A tyrosine at the head of a helix marks one edge of the binding site on this target, the coenzyme Q-binding protein COQ10 START domain-containing protein from Alphaproteobacteria. From there the site runs along a largely nonpolar helical surface to neighboring strands and loops. All structures and outcomes described here are computed, not measured.

Target sequence: MKKSQRSEIVLHSAKKLFDIVIDIERYPEYIPWCKRIIINDRKKNEIFADMYVQYKFIIVHKFGSHVIFNKEKLTIQTNYIQGPLKDLKTKWKFQEINKKRSQIIFDVNFEFKNYFHQKLADTFYPLIENKMINSFKARADSILD

Starting minibinder, 71 residues: NLTPEQKKDDKLMAELQRRVKKVREKYKGKLSEKEIDNKVTKLIMDYYEKNKPELFRKSEFQFMLPYFDNQ

Here is the predicted structure of the unmutated complex.
Amino acid sequence: MKKSQRSEIVLHSAKKLFDIVIDIERYPEYIPWCKRIIINDRKKNEIFADMYVQYKFIIVHKFGSHVIFNKEKLTIQTNYIQGPLKDLKTKWKFQEINKKRSQIIFDVNFEFKNYFHQKLADTFYPLIENKMINSFKARADSILD
Amino acid sequence: NLTPEQKKDDKLMAELQRRVKKVREKYKGKLSEKEIDNKVTKLIMDYYEKNKPELFRKSEFQFMLPYFDNQ
Repeated sequence: MKKSQRSEIVLHSAKKLFDIVIDIERYPEYIPWCKRIIINDRKKNEIFADMYVQYKFIIVHKFGSHVIFNKEKLTIQTNYIQGPLKDLKTKWKFQEINKKRSQIIFDVNFEFKNYFHQKLADTFYPLIENKMINSFKARADSILD
Repeated sequence: NLTPEQKKDDKLMAELQRRVKKVREKYKGKLSEKEIDNKVTKLIMDYYEKNKPELFRKSEFQFMLPYFDNQ
């Protein structure tokens, strides 16, 4: 299993980027495969949420997630509770370069039940990570400034 | 130890990786990273559907489709 970490420089402050990524209730506004978010519980540094995913006209999938974040370190980690996969973990870190530039660090690990699916995902982590970073970068470009 | 099916899958993935590398080398410096990623994505999806058509349709993989869609 290959674990790949993607790093990219984005022209926004780290705190504002963190705020966009942690504001998961807004995901249906700009993430086209995200149909709905339901917050089940919200604690000081944790969110328990269900994400409903639909690709085009295919069956809606429910993903249960446990989100752990740190406002001082600007980190967000998502752990998998339930869904169609074996497991899923994501990690975000935002590092300020200056007031208008930040480094985004994103890591994702998909665990599939099927061996071929897992090998396919291991081959494509850079593409997946680029897509994720670009989606949030596009949102930031749209609503910040 | 890997099963015979897993060994066949590893061989399929090794060939796919060679084809992806060849496409990236061919267009490096000639197309943008986004354009190259699009070509690689199409290569991967065509290869997967050709070699594993029934598996391609299963719901577990369908979760990954948004990551491969450029629209």

Each mutant is made from the template, meaning the best design so far, and is compared with it.

## Glu60 to Tyr

When binder Glu60 to Tyr is modeled, the stability of the complex is essentially unaffected. The loop glutamate hydrogen-bonds to target His117 and the backbone of Lys113 and Asn114, whereas tyrosine finds no lasting partner. Those bonds therefore seem dispensable. The starting design remains the template.

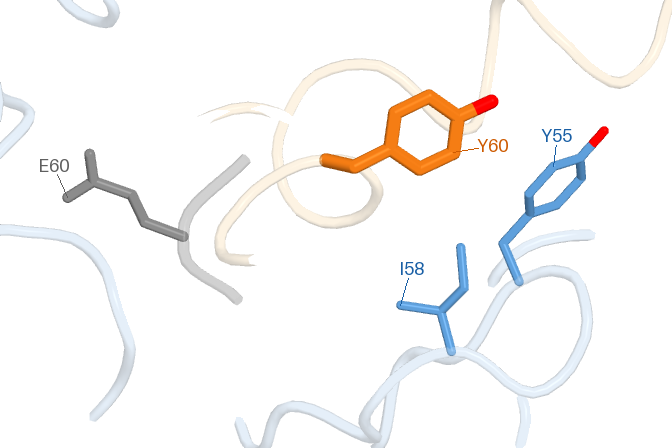
Glu60 to Tyr near target Tyr55 and Ile58, with the old binder overlaid on the new pose, the old side chain gray, the new one orange and target residues blue. These views use one predicted model apiece and draw its polar contacts as dashes; the text follows the consensus of the predictions, so the two can differ.

## Ile44 to Leu

Grafting Ile44 to Leu onto the template leaves its predicted grip about the same. From the binder's second helix, leucine keeps the contact with target Phe124 and also reaches Leu120, while binder Leu12 loses target Phe116. Either aliphatic isomer appears to suit this nonpolar patch, and Ile44 stays.

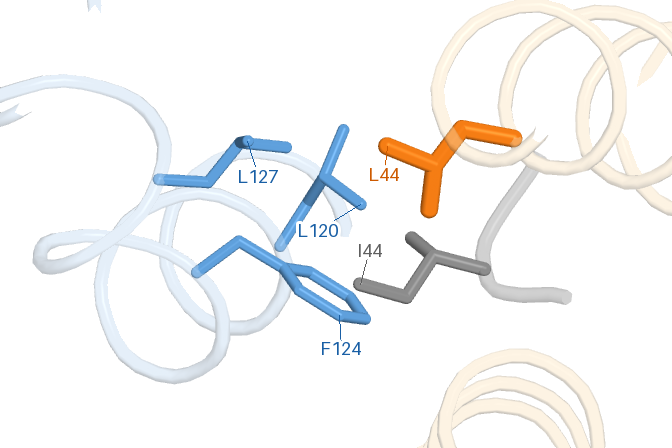
Ile44 to Leu beside target Leu120, Phe124 and Leu127.

## Asp10 to Pro

Once Asp10 to Pro is introduced, the design is predicted to bind far more weakly. Aspartate, in the first helix, lies against target Tyr115 and hydrogen-bonds to it. The mutant cannot be placed reliably on the target, so its contacts are unknown. Proline cannot make that side-chain bond and, lacking an amide hydrogen, probably disturbs the helix too.

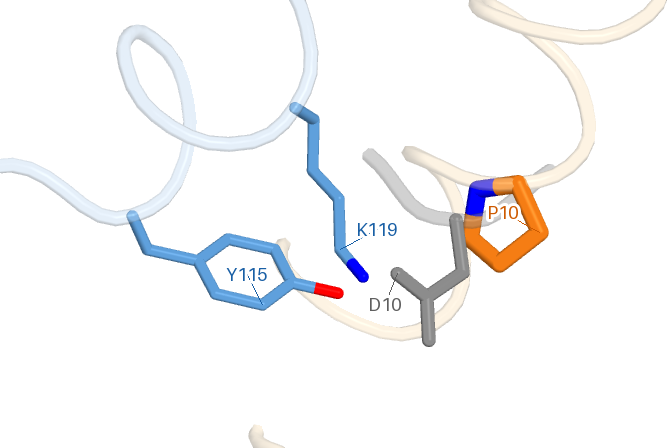
Asp10 to Pro beside target Tyr115 and Lys119.

## Leu2 to Arg

Binding is computed for Leu2 to Arg, which neither helps nor hurts. Leucine, in the binder's N-terminal loop, rests on target Tyr115, while arginine only grazes it. This peripheral contact seems to contribute little, and the template is unchanged.

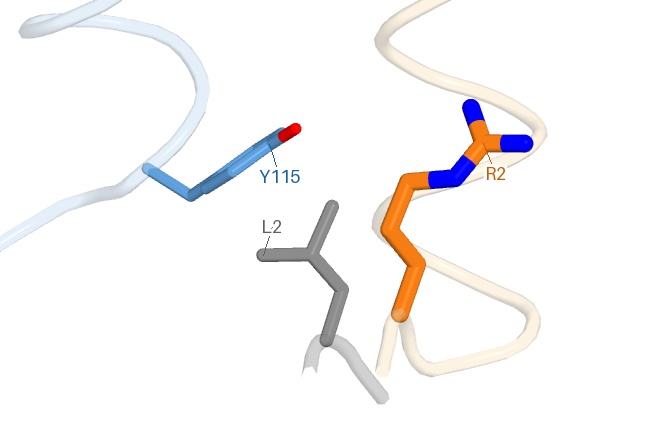
Leu2 to Arg beside target Tyr115.

## Met13 to Ile

Predicted binding after Met13 to Ile is better than that of the template. Both side chains project from the first helix toward target Phe116, Lys119, Leu120 and Thr123. Elsewhere, binder Asp10 gains a salt bridge to target Lys119, and binder Phe68 meets target Leu127. The compact, less flexible isoleucine may seat the helix more snugly. This mutant becomes the template.

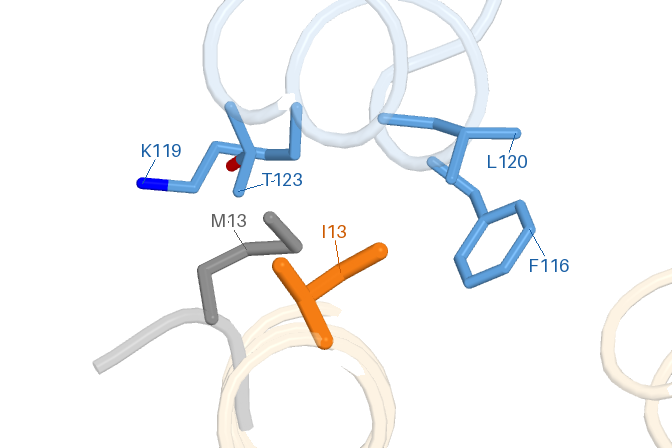
Met13 to Ile among target Phe116, Lys119, Leu120 and Thr123.

## Asp10 to Arg

Asp10 to Arg is evaluated for its effect on binding, and the prediction is unfavorable. Arginine only brushes target Tyr115, giving up both the hydrogen bond to it and the salt bridge to Lys119. Together with the proline mutant, this suggests that a short carboxylate suits the neighboring hydroxyl and positive charge. Asp10 stays.

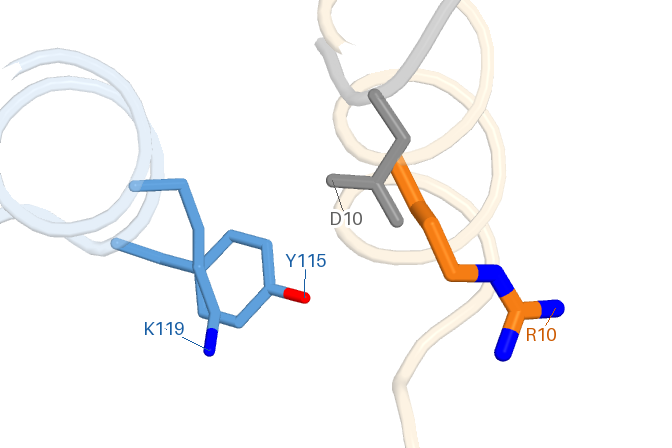
Asp10 to Arg beside target Tyr115 and Lys119.

## Leu55 to Asn

When Leu55 to Asn is modeled, the complex is about as stable as before. Leucine in the third helix covers target Asn114, Phe116 and His117, but the polar asparagine holds none of them. A new contact between binder Phe56 and target His117 may compensate. The template keeps leucine.

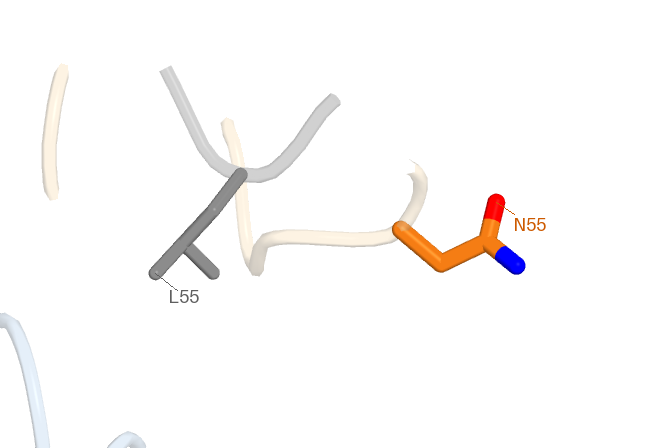
Leu55 to Asn, with the old binder overlaid on the new pose and no target residue near enough to draw.

## Glu60 to Leu

Grafting Glu60 to Leu onto the template makes little difference to its modeled grip. The residue leaves target Phe112, Lys113, Asn114 and His117 and settles against target His61, Phe63 and Pro84. As with tyrosine, the loop appears able to rearrange at little cost. The substitution is not carried forward.

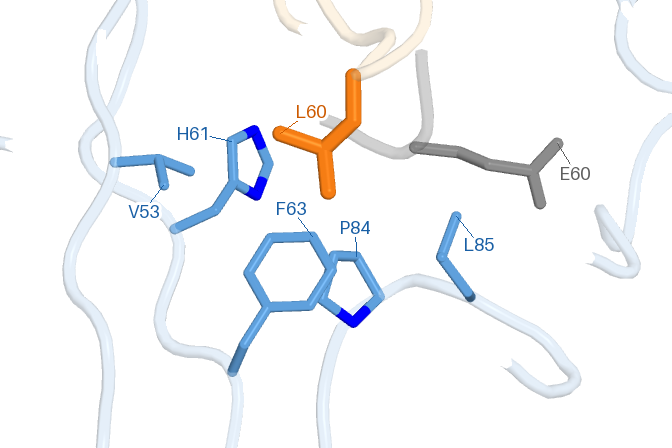
Glu60 to Leu near target His61, Phe63 and Pro84, with the old binder overlaid on the new pose.

## Pro66 to Tyr

Once Pro66 to Tyr is introduced, the binder is expected to be neither tighter nor weaker. Proline, in the loop after the fourth helix, touches target Trp33, and tyrosine extends that contact to Pro32. The wider coverage brings no evident benefit, so the template stands.

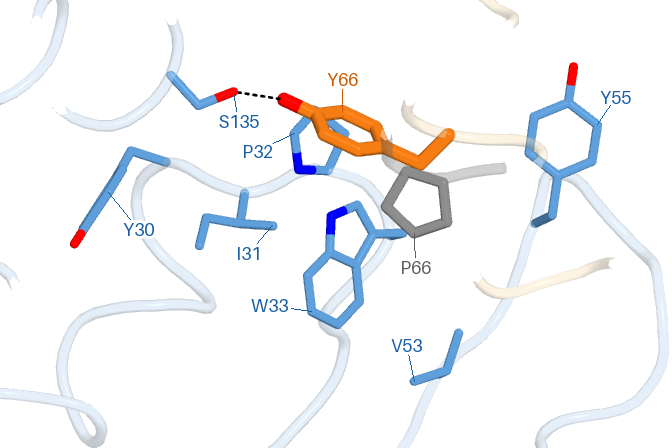
Pro66 to Tyr near target Pro32, Trp33 and Tyr55.

## Ser59 to Gly

Binding is computed for Ser59 to Gly, and the substitution helps. The loop serine scarcely reaches target His61, a strand residue, whereas Gly59 and binder Lys58 both form backbone hydrogen bonds to it. Binder Glu60 meanwhile releases target Phe112 and Lys113. Having no side chain, glycine probably lets the main chain approach the strand. The template now carries Ile13 and Gly59.

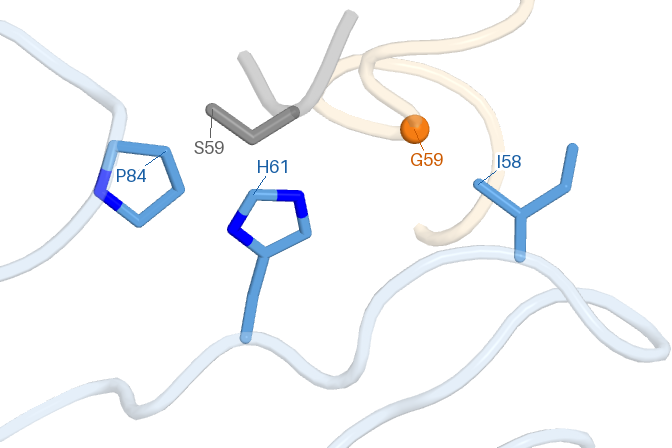
Ser59 to Gly near target Ile58, His61 and Pro84.

## Ile13 to Phe

Predicted binding after Ile13 to Phe is worse than that of the template. The ring still meets target Phe116, Lys119 and Leu120 but loses Thr123. Since isoleucine outranks both methionine and phenylalanine, shape seems to matter more here than hydrophobic bulk. Ile13 is retained.

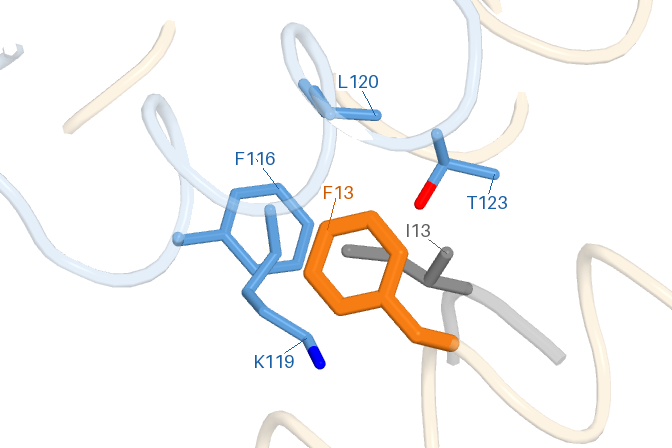
Ile13 to Phe among target Phe116, Lys119, Leu120 and Thr123.

## Gly59 to Gln

Gly59 to Gln is evaluated, and its predicted effect on binding is strongly unfavorable. Glutamine lies against target His61, but the backbone hydrogen bonds from binder positions 58 and 59 disappear and the pose shifts. As with serine, a side chain here appears to obstruct the main chain's approach. Gly59 stays.

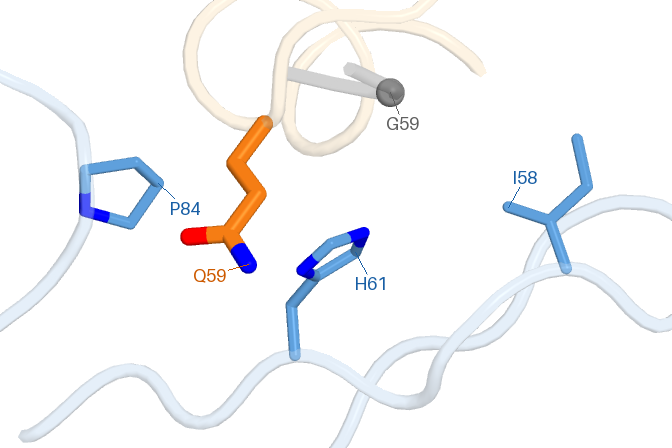
Gly59 to Gln near target Ile58, His61 and Pro84.

## Phe61 to Tyr

When Phe61 to Tyr is modeled, the complex is greatly destabilized. This fourth-helix ring sits among target Phe112, His117, Leu120 and Ala121. Tyrosine keeps those neighbors and adds Phe124, but the binder moves, and its Asn38 and Thr41 lose target Lys131. The mostly nonpolar pocket probably cannot house the hydroxyl without displacing the binder. Phe61 is kept.

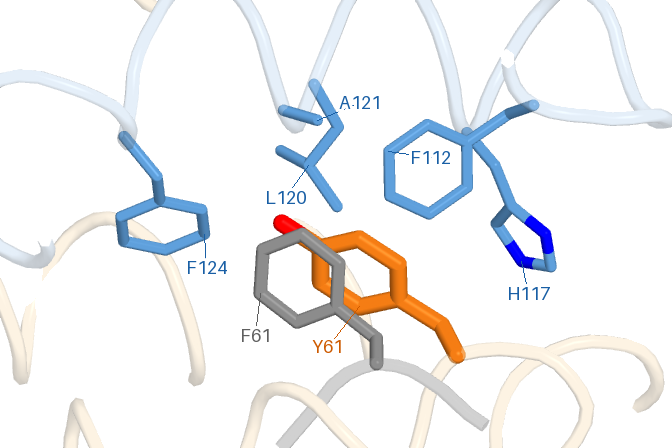
Phe61 to Tyr among target Phe112, His117, Leu120, Ala121 and Phe124.

## Thr41 to Asp

Grafting Thr41 to Asp onto the template loosens its predicted grip. Threonine in the second helix rests against target Lys131. Aspartate forms a salt bridge with that lysine, but binder Asn38 loses its hydrogen bond to it. The ion pair may not repay this loss and the cost of desolvating a carboxylate. Thr41 remains.

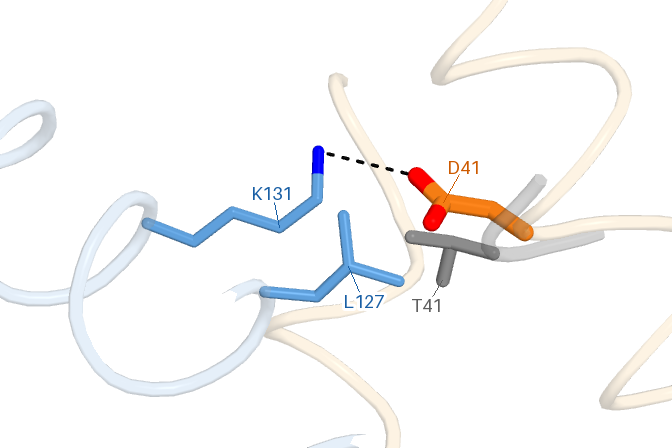
Thr41 to Asp beside target Leu127 and Lys131.

## Arg24 to Met

Once Arg24 to Met is introduced, modeled binding is neither tighter nor weaker. The first-helix arginine only skims target Leu127, and methionine makes no persistent contact. The position seems too peripheral to matter much, and the template is unchanged.

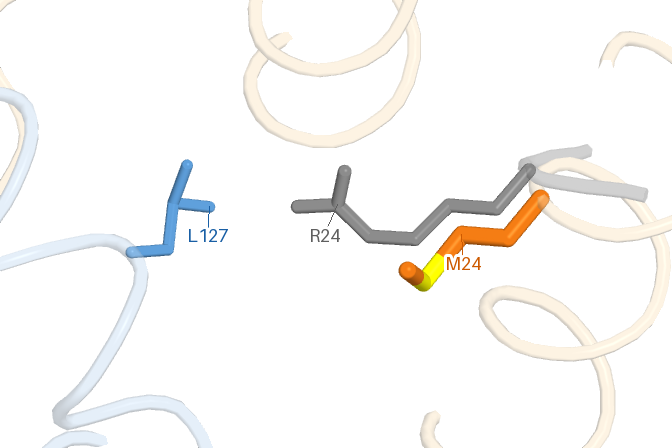
Arg24 to Met near target Leu127.

## Gln6 to Arg

Binding is computed for Gln6 to Arg, and the substitution hurts. Either residue contacts target Tyr115 from the first helix, but in the mutant binder Leu2 leaves that ring and binder Asp10 loses its salt bridge to target Lys119. The added positive charge may compete for the aspartate or repel the lysine. Gln6 is retained.

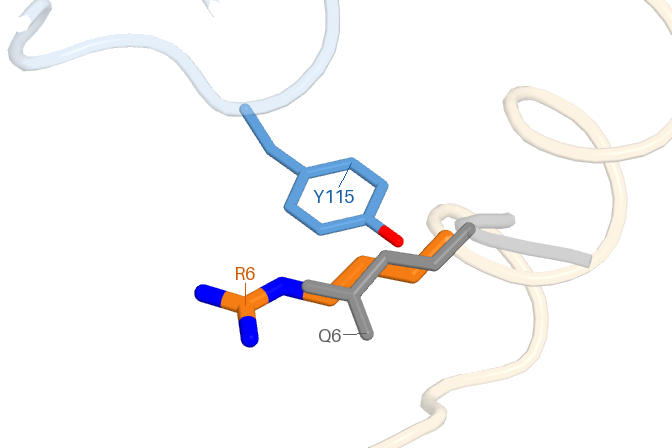
Gln6 to Arg beside target Tyr115.

## Tyr48 to Gln

Predicted binding after Tyr48 to Gln is on par with that of the template. The second-helix tyrosine touches target Phe116, His117 and Leu120 and hydrogen-bonds to the histidine, while glutamine keeps only Leu120. The contacts do not explain why this loss is tolerated. Tyr48 stays.

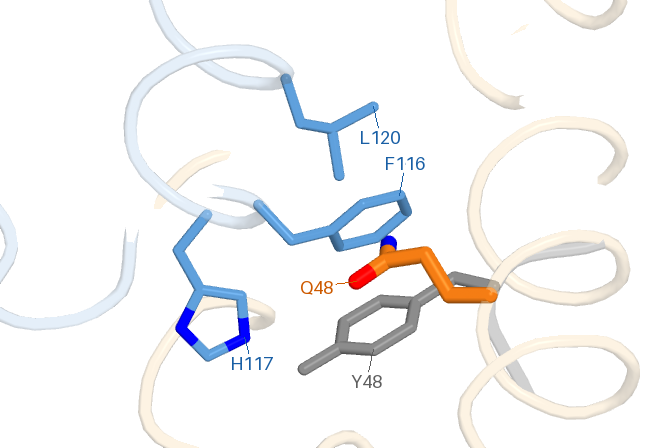
Tyr48 to Gln beside target Phe116, His117 and Leu120.

## Pro66 to Gly

Pro66 to Gly is evaluated for its effect on binding, and the prediction is favorable. In this template, proline touches target Pro32 and Lys131 and makes a backbone hydrogen bond to the lysine. Glycine merely grazes target Trp33, so direct contacts do not account for the gain. Because tyrosine was neutral here, the cause may be glycine's backbone freedom more than the removal of proline. Gly66 joins the template.

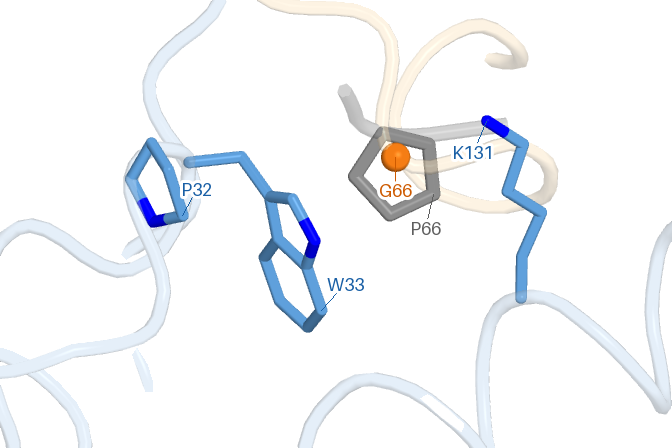
Pro66 to Gly near target Pro32, Trp33 and Lys131.

## Phe68 to Pro

When Phe68 to Pro is modeled, the stability of the complex hardly changes. Phenylalanine in the C-terminal loop lies on target Pro32 and Trp33, whereas proline has only a glancing contact with target Tyr55. Binder Tyr67 may compensate by settling against target Lys56 and hydrogen-bonding to its backbone. The template keeps Phe68.

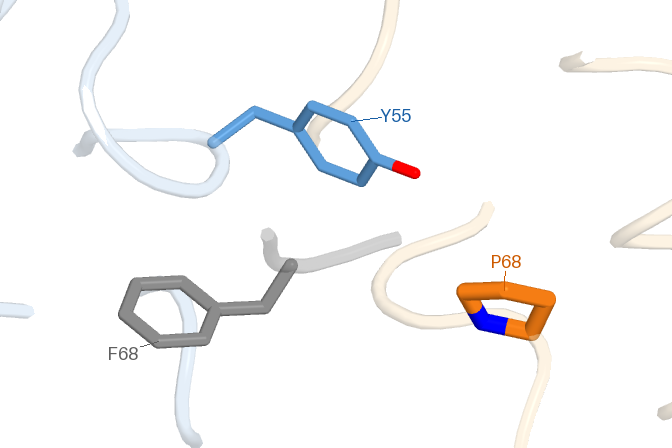
Phe68 to Pro near target Tyr55, with the old binder overlaid on the new pose.

## What the target favors

The best design combines Met13 to Ile, Ser59 to Gly and Pro66 to Gly. Its predicted binding is far better than that of the starting design, and its interface is modeled with confidence.

Final sequence: NLTPEQKKDDKLIAELQRRVKKVREKYKGKLSEKEIDNKVTKLIMDYYEKNKPELFRKGEFQFMLGYFDNQ

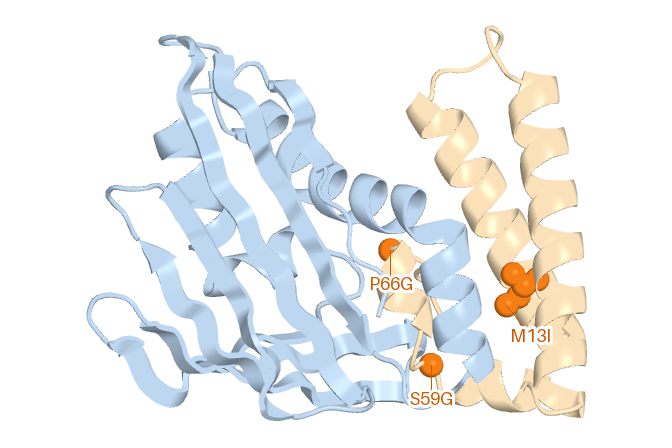
The whole final complex, with the target pale blue, the binder pale orange and the side chains that differ from the start as orange spheres.

The predictions favor a closely fitted nonpolar core. Binder position 13 does best with a compact, branched isoleucine against target Phe116, Leu120 and Thr123, and position 61 with phenylalanine in the pocket between target Phe112 and Ala121. Binder position 44 accepts isoleucine or leucine against target Phe124. Binder Phe63 and Met64 extend the core onto the target's strands, although neither is tested by substitution.

Around the core, the predictions favor binder Asp10 paired with target Tyr115 and Lys119, a neutral Gln6 nearby, and Thr41 alongside Asn38 at target Lys131. In the binder's loops they favor glycine at position 59, apparently to bring the backbone up to target His61, and at position 66, perhaps for flexibility. Binder positions 2, 24, 48, 55, 60 and 68 tolerate the individual substitutions tried, even where contacts are lost.

The binder substitutions to avoid, by these predictions, are proline or arginine at position 10, arginine at 6, phenylalanine at 13, aspartate at 41, glutamine at 59 and tyrosine at 61. A new contact, even a salt bridge, appears to be worth little when it unsettles the interactions around it.